The site on this target poses a mixed chemical problem: aromatic and aliphatic side chains from helices and strands lie beside polar loops, so a partner must cover greasy surface while satisfying nearby hydrogen-bonding groups. The target is a microcin J25-processing protein McjB C-terminal domain-containing protein from Thalassospira sp. HJ, and the binder is a 118-residue nanobody. All structures and binding effects here are computational predictions, with no experimental measurement behind them.

Target sequence: MLEAAFRLVVTWLIITGLPYSRIVPRHGACRSAAEGVERDLSVRLMAEQQLTVQEIRWAIDVAVQHLPINTLCLHQAMVGQRMLRWRKIPSVLFYGLKRDCPVSEFETHAWLVAGQCPVTGYPQAARFDAFASFW

Starting nanobody sequence: EVQLVESGGGLVQPGGSLRLSCAASGYTLSNALMGWYRQAPGKGREFVAAIFNLGNTIYADSVKGRFTISRDNSKNTVYLQMNSLRAEDTAVYYCAAHDIWNSNKNYWGQGTQVTVSS

This is the structural model for those sequences.
């Protein structure tokens, strides 16, 4: 919980002050959505890793609820991925556009998955089609 | 102040080609998803194509294989190369930019007319 809150604040401060192009390489190389799906399907988490994923998901959810700052789905996914990477747990960050509706403007969403376990950006992810992934 | 300025529209015969440009100025759009929407008379605005600042592209099914979106980050400009144009491509084409980092805001240009007729 405290780690998640600290990382969210730090990420928010960094992102408000830096161009996206400087930040993105620190969370993995940009790849296609299909490559991200393949990557995640190849991951099998051990039981203790799955528990760690759920603890991280819970910690981020709680931190978002209690922080006085407005965090975006992208910020939450990036923090989750960094927390999992520190613990050597593979994850895939997806970025996508709104699925199958007459969309008159951009609606985007970012979500994070680890070995088929949802981490951030769920359940909303089901409404979006991924166009990029990061791992 | 963010400004998006489209150019390159015009009248073209079916099967012809046009290249649209969208130059962005003002607020930094280096973190933006940029792309194109279009609106035919009496219809709603529909998605055409988008490009992410790292080069990832997305196309509507109706334009795949015929349209190519590209970006010149040094000029903060996005291009739409439209080939094999059809009468149903006739519309006002709008450049759009989406700030994914801080505001989730969409920015729009004034539009450029593309007319495909024989």
């Amino acid at each position: 919980m405290l780690e998640a809150a600290f990382r969210l604040v730090v990420t928010w401060l960094i992102i408000t002050g830096l161009p996206y192009s400087r930040i993105v390489p620190r969370h993995g190389a940009c790849r296609s959505a299909a490559e991200g799906v393949e990557r995640d399907l190849s991951v099998r988490l051990m039981a203790e890793q799955q528990l760690t994923v759920q603890e991280i998901r819970w910690a981020i959810d709680v931190a978002v609820q209690h922080l006085p700052i407005n965090t975006l789905c992208l910020h939450q996914a990036m923090v989750g991925q960094r927390m999992l990477r520190w613990r050597k747990i593979p994850s895939v960050l997806f970025y996508g556009l709104k699925r199958d509706c007459p969309v008159s403007e951009f609606e985007t969403h970012a979500w994070l998955v680890a070995g088929q376990c949802p981490v951030t950006g769920y359940p909303q992810a089901a409404r979006f089609d991924a166009f990029a992934s990061f791992w | 102040e963010v400004q998006l300025v489209e150019s390159g529209g015009g009248l073209v015969q079916p099967g012809g080609s046009l290249r649209l440009s969208c130059a962005a100025s003002g607020y930094t759009l280096s973190n933006a998803l940029m792309g194109w929407y279009r609106q035919a008379p009496g219809k709603g605005r529909e998605f055409v194509a988008a490009i992410f600042n790292l080069g990832n592209t997305i196309y509507a099914d109706s334009v795949k294989g015929r349209f190519t979106i590209s970006r010149d980050n040094s000029k903060n400009t996005v291009y739409l190369q439209m080939n094999s144009l059809r009468a149903e491509d006739t519309a006002v084409y709008y450049c759009a930019a989406h700030d994914i980092w801080n505001s989730n805001k969409n920015y729009w240009g004034q539009g450029t007319q593309v007319t495909v007729s024989s």

Numbering runs sequentially along each chain and follows no antibody scheme. Target residues are always marked as such, and all others belong to the binder. Each candidate is built on the baseline, the best design up to that point, and compared with it.

The N106Y candidate, altered in CDR3, is predicted to be a greatly impaired binder. N106 hydrogen-bonds to the backbone of target F106, whereas the tyrosine variant cannot be placed reliably on the target. A bulky ring may be unable to fit where the small amide reaches the main chain. The baseline is unchanged.

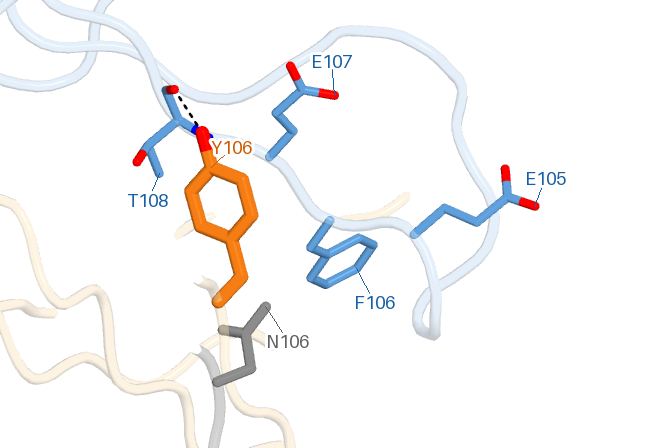
N106Y near target E105, F106 and T108, with the old side chain gray, the new one orange and target residues blue. Throughout, dashed lines are the polar contacts of just the one model drawn; the discussion ignores those that don't recur across predictions.

The I100Y candidate should, by prediction, bind about as well as the baseline. In CDR3, I100 rests against target Y95. Tyrosine keeps that contact, adds a backbone hydrogen bond to the same residue and reaches target F131. The position appears to have room for a ring, but the extra contacts bring no clear benefit, and I100 stays.

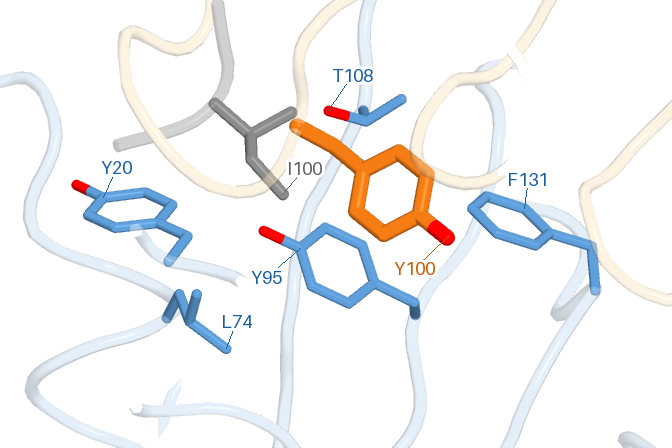
I100Y with target Y20, L74, Y95 and F131.

If N31K is tested, it is expected to come out behind the baseline. N31 in CDR1 lies against target Y20, and with lysine no dependable binding arrangement emerges. A long, charged side chain may be awkward beside this ring, so N31 is retained.

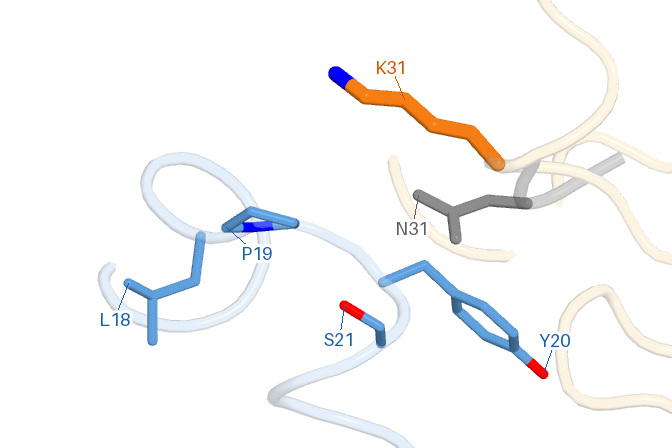
N31K beside target P19, Y20 and S21.

With H98Q, W101L and N106Q, all in CDR3, the binder is a stronger predicted hit than the baseline. Q98 preserves the histidine's contacts with target F106 and T108, including the hydrogen bond to the latter, and adds a bond to the backbone of target F106. Q106 keeps its bond to that backbone and now also leans on the residue. L101 still meets target I15, Y20 and I23, gives up target L74 and M78, and bonds through its backbone to target H75. Framework Y37 loses its hold on target S104 and E105. Better hydrogen bonding may outweigh the lost surface, though no single swap can be credited. All three are carried forward.

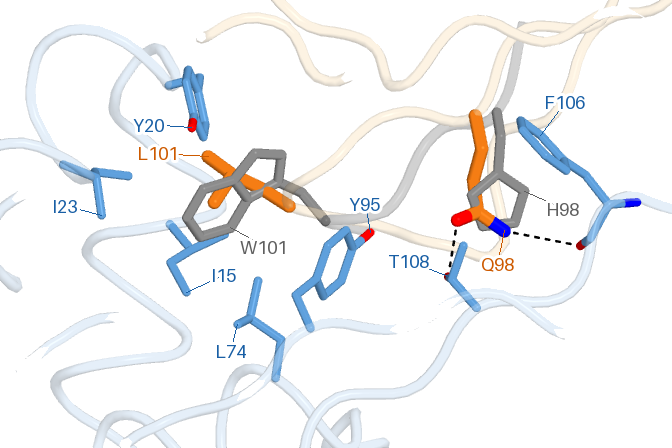
W101L and H98Q with target I15, Y20, I23, F106 and T108.

For the F52L candidate, the computed verdict is an improved binder. In CDR2, F52 touches target C30, Y95, F131, A132 and F134, while leucine retains only target Y95. Nearby N56 gains contact with target A132, and Q106 eases off target F106. The shrinking contact surface does not explain the gain, although a smaller side chain might let the loop settle more comfortably. L52 joins the baseline.

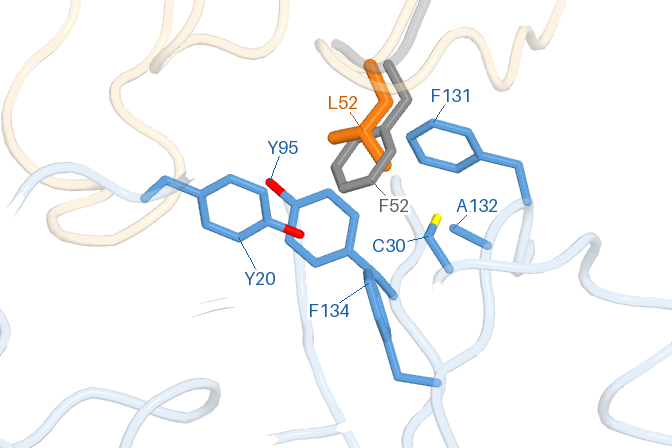
F52L among target C30, Y95, F131, A132 and F134.

The N104F candidate is expected to bind far less tightly than the baseline. N104 in CDR3 only grazes target N70 and L72, yet phenylalanine leaves the complex without a trustworthy model. A rigid hydrophobic ring may disturb the loop at this peripheral position. The swap is dropped.

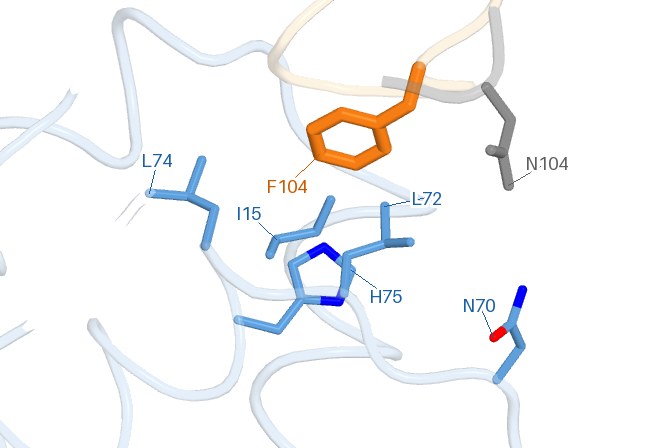
N104F laid onto the earlier design's pose, near target N70, L72 and H75.

If L33I, L52Y, N56F and T57D are tested together, they should finish far behind the baseline, according to prediction. In the baseline, L33 of CDR1 contacts target F106 and F131. In CDR2, L52 meets target Y95, N56 bonds to the backbone of target R31 and F131, and T57 skims target F131. The variant has no reliable placement. Phenylalanine cannot make the amide's hydrogen bonds, and the new rings may crowd the strands, but the causes cannot be separated. None of the swaps is kept.

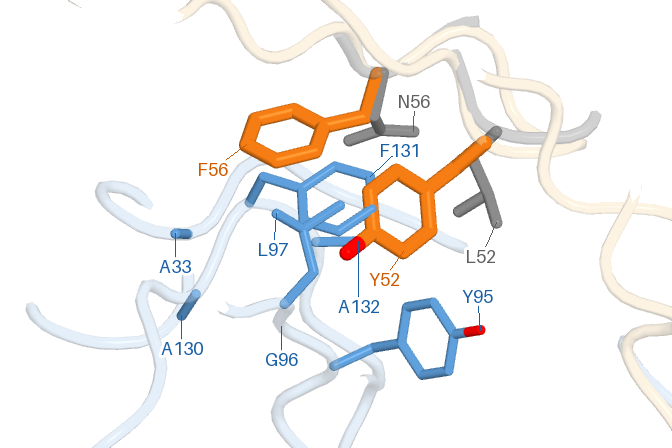
N56F and L52Y laid onto the earlier design's pose, with target Y95, L97, F131 and A132.

Carrying L54E, I58L, L101W and N104K, the binder is a comparable predicted hit to the baseline. In CDR2, E54 keeps target C30 and adds a hydrogen bond to target Y20, while L58 meets the same partners as isoleucine. W101 extends to target V24, L74 and M78 but lacks the backbone bond to target H75, and K104 makes no lasting contact. N31 also gains a bond to the backbone of target Y20. Gains and costs may cancel, and the baseline stands.

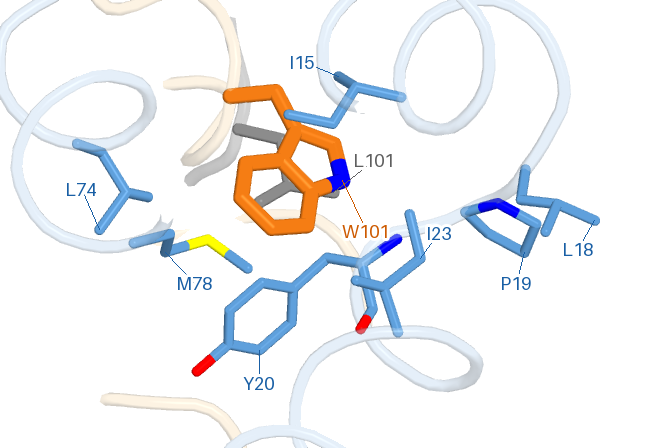
L101W with target I15, Y20, I23, L74 and M78.

The I100T candidate receives a predicted verdict of severely impaired binding. I100 now only brushes target Y20 and L74, but with threonine the binder finds no convincing position. Since tyrosine was tolerated earlier, the site may need nonpolar bulk, which these faint contacts alone would not suggest. I100 remains.

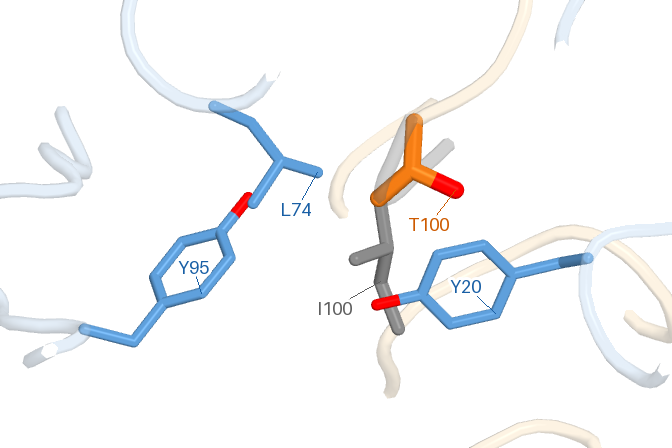
I100T near target Y20, L74 and Y95.

The candidate combining N31V, N53F and L54W should bind less tightly than the baseline in the model. V31 stays at the fringe of target Y20, while F53 in CDR2 loses the asparagine's light touch on that ring. W54 spreads from target C30 to target V24 and F134. Elsewhere some contacts form, but framework R45 loses its main-chain hydrogen bond with target V103. Added hydrophobic surface seemingly fails to compensate, and the set is discarded.

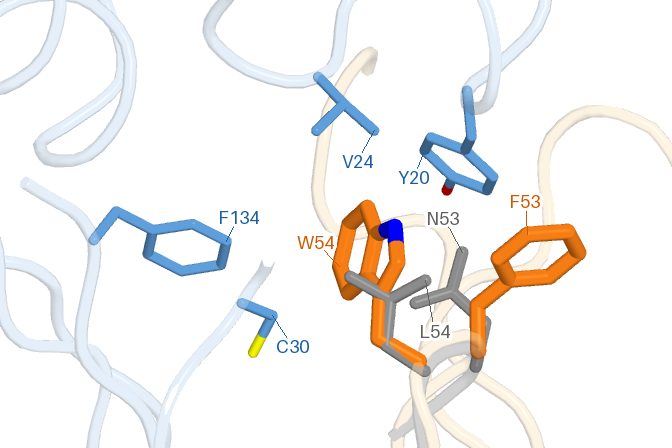
L54W and N53F with target Y20, V24, C30 and F134.

If M34Y, N56S and I58M are tested, they are expected to fall far behind the baseline. Position 34 in CDR1 remains marginal to target F106. S56 still touches target F131 but loses the backbone bonds to target R31 and F131, and M58 trades target R99 for target D129. The bond from R45 to target V103 also disappears. Serine may be too short to replace the amide, although the other swaps could contribute. The baseline holds.

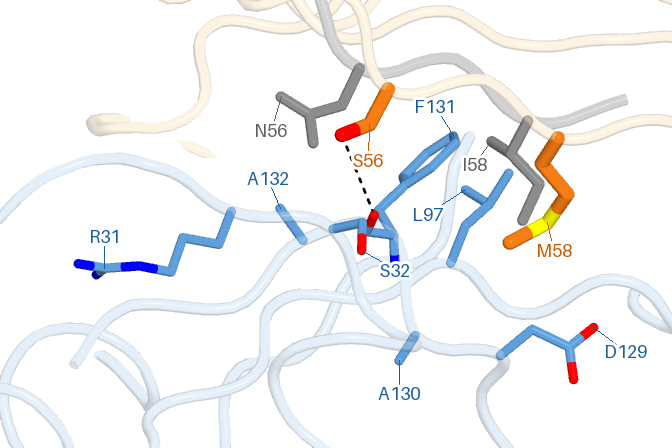
I58M and N56S with target R31, L97, D129 and F131.

With S30E, N31G, A96G and S103P, the binder is computed to be a stronger hit than the baseline. In CDR1, E30 hydrogen-bonds to target S21, where serine had no steady partner, and G31 remains marginal to target Y20. In CDR3, G96 draws back from target F106, while P103 settles against target L72 and may stiffen the loop. I100 regains target Y95, although the bonds from R45 to target V103 and from L101 to target H75 are lost. The new contacts at the edges plausibly help, but their shares are unknown. All four swaps enter the baseline.

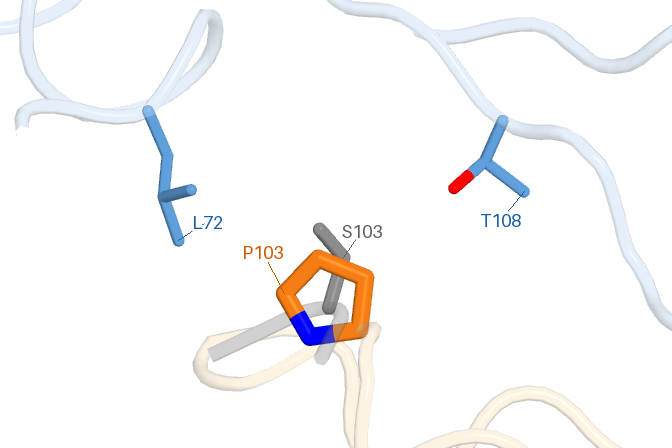
S103P beside target L72 and T108.

For I58L alone, the predicted verdict is an impaired binder. Both isomers contact target L97, R99 and F131, and leucine also reaches target D129, so lost contacts cannot explain the decline. Isoleucine's branching may suit the local backbone better, a cost that companion swaps could have masked earlier. I58 is retained.

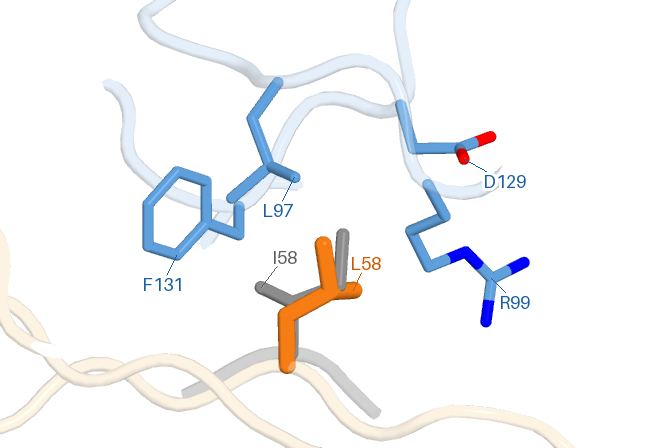
I58L with target L97, R99, D129 and F131.

The Q106N candidate is predicted to bind about as well as the baseline. Q106 lies against target E105 and F106 and bonds to the latter's backbone, whereas asparagine hardly reaches either. Meanwhile N53 gains a hydrogen bond to target Y20, and L52 slips off target F131. Either amide seems acceptable here, and Q106 stays.

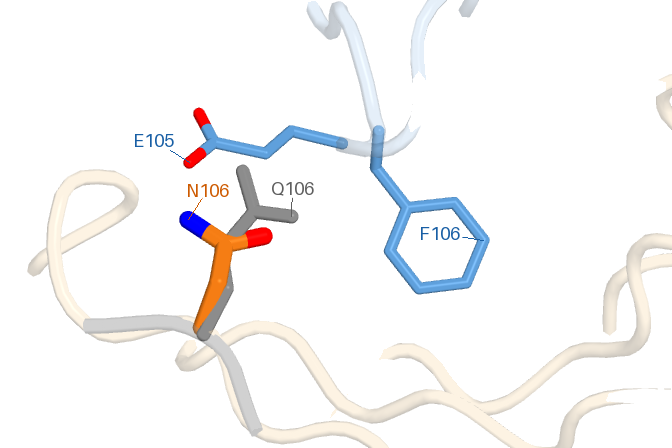
Q106N next to target E105 and F106.

If A97P is tested, it should trail the baseline by a wide predicted margin. A97, at the base of CDR3, makes only glancing contact with target F106, and the proline variant yields no credible complex. Proline removes a backbone NH and restricts the chain, probably distorting the loop's foundation. Alanine is kept.

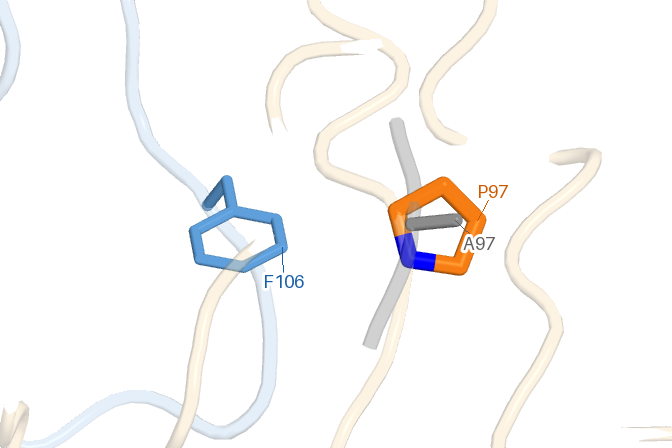
A97P laid onto the earlier design's pose, near target F106.

Bearing I58T, G96S and I100L, the binder is a much weaker predicted hit than the baseline. T58 keeps target F131 but releases target L97 and R99, and framework D61 loses its salt bridge to target R99. S96 touches target F106 as framework W108 leaves it, while L100 preserves contact with target Y20 and Y95. Loosening around target R99 is a plausible cause, though not an isolated one. These swaps are rejected.

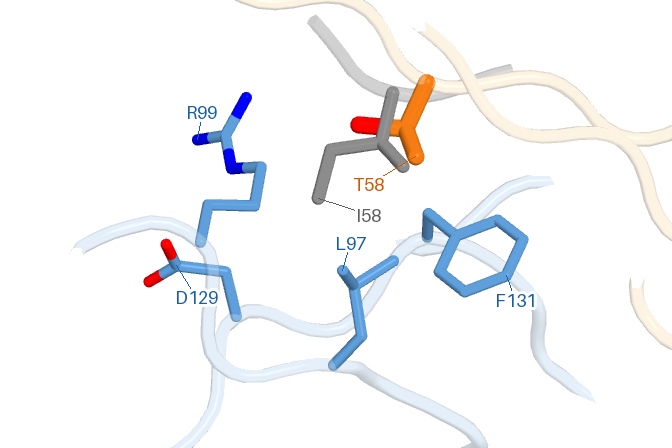
I58T with target L97, R99, D129 and F131.

The best design overall carries S30E, N31G, F52L, A96G, H98Q, W101L, S103P and N106Q. It is predicted to bind far better than the starting nanobody, with a confidently modelled interface.

Final sequence: EVQLVESGGGLVQPGGSLRLSCAASGYTLEGALMGWYRQAPGKGREFVAAILNLGNTIYADSVKGRFTISRDNSKNTVYLQMNSLRAEDTAVYYCGAQDILNPNKQYWGQGTQVTVSS

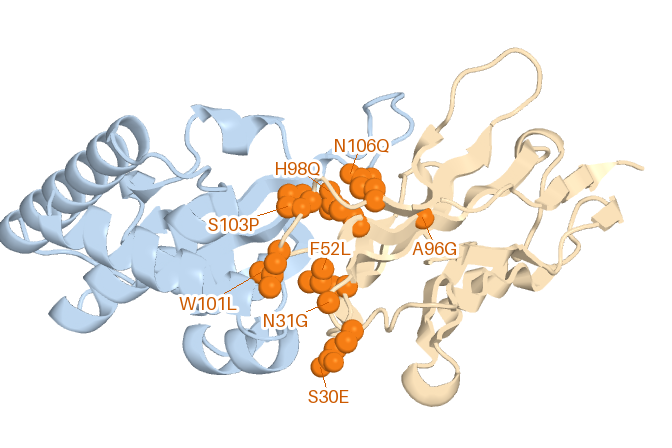
The whole final complex, with the target pale blue, the binder pale orange and side chains that differ from the start as orange spheres.

The predictions favor a binder that covers the target's hydrophobic residues with mostly aliphatic side chains. L33, L52 and I58 surround target F131, with isoleucine preferred at 58, and L33, Y37 and W108 meet target F106. Position 100 appears to need nonpolar bulk near target Y20 and Y95, while leucine suffices at 101 against target I15 and Y20. Amides suit the exposed main chain, with N56 bonding to target R31 and F131, Q98 bonding to target F106 and T108, and either glutamine or asparagine fitting at 106. At the edges, the favored design pairs E30 with target S21, P103 with target L72 and D61 with target R99.

The predictions argue against lysine at 31, proline at 97, threonine at 100, phenylalanine at 104 and tyrosine at 106, and more tentatively against replacing N56. Larger side chains and additional contacts do not by themselves improve predicted binding at this site.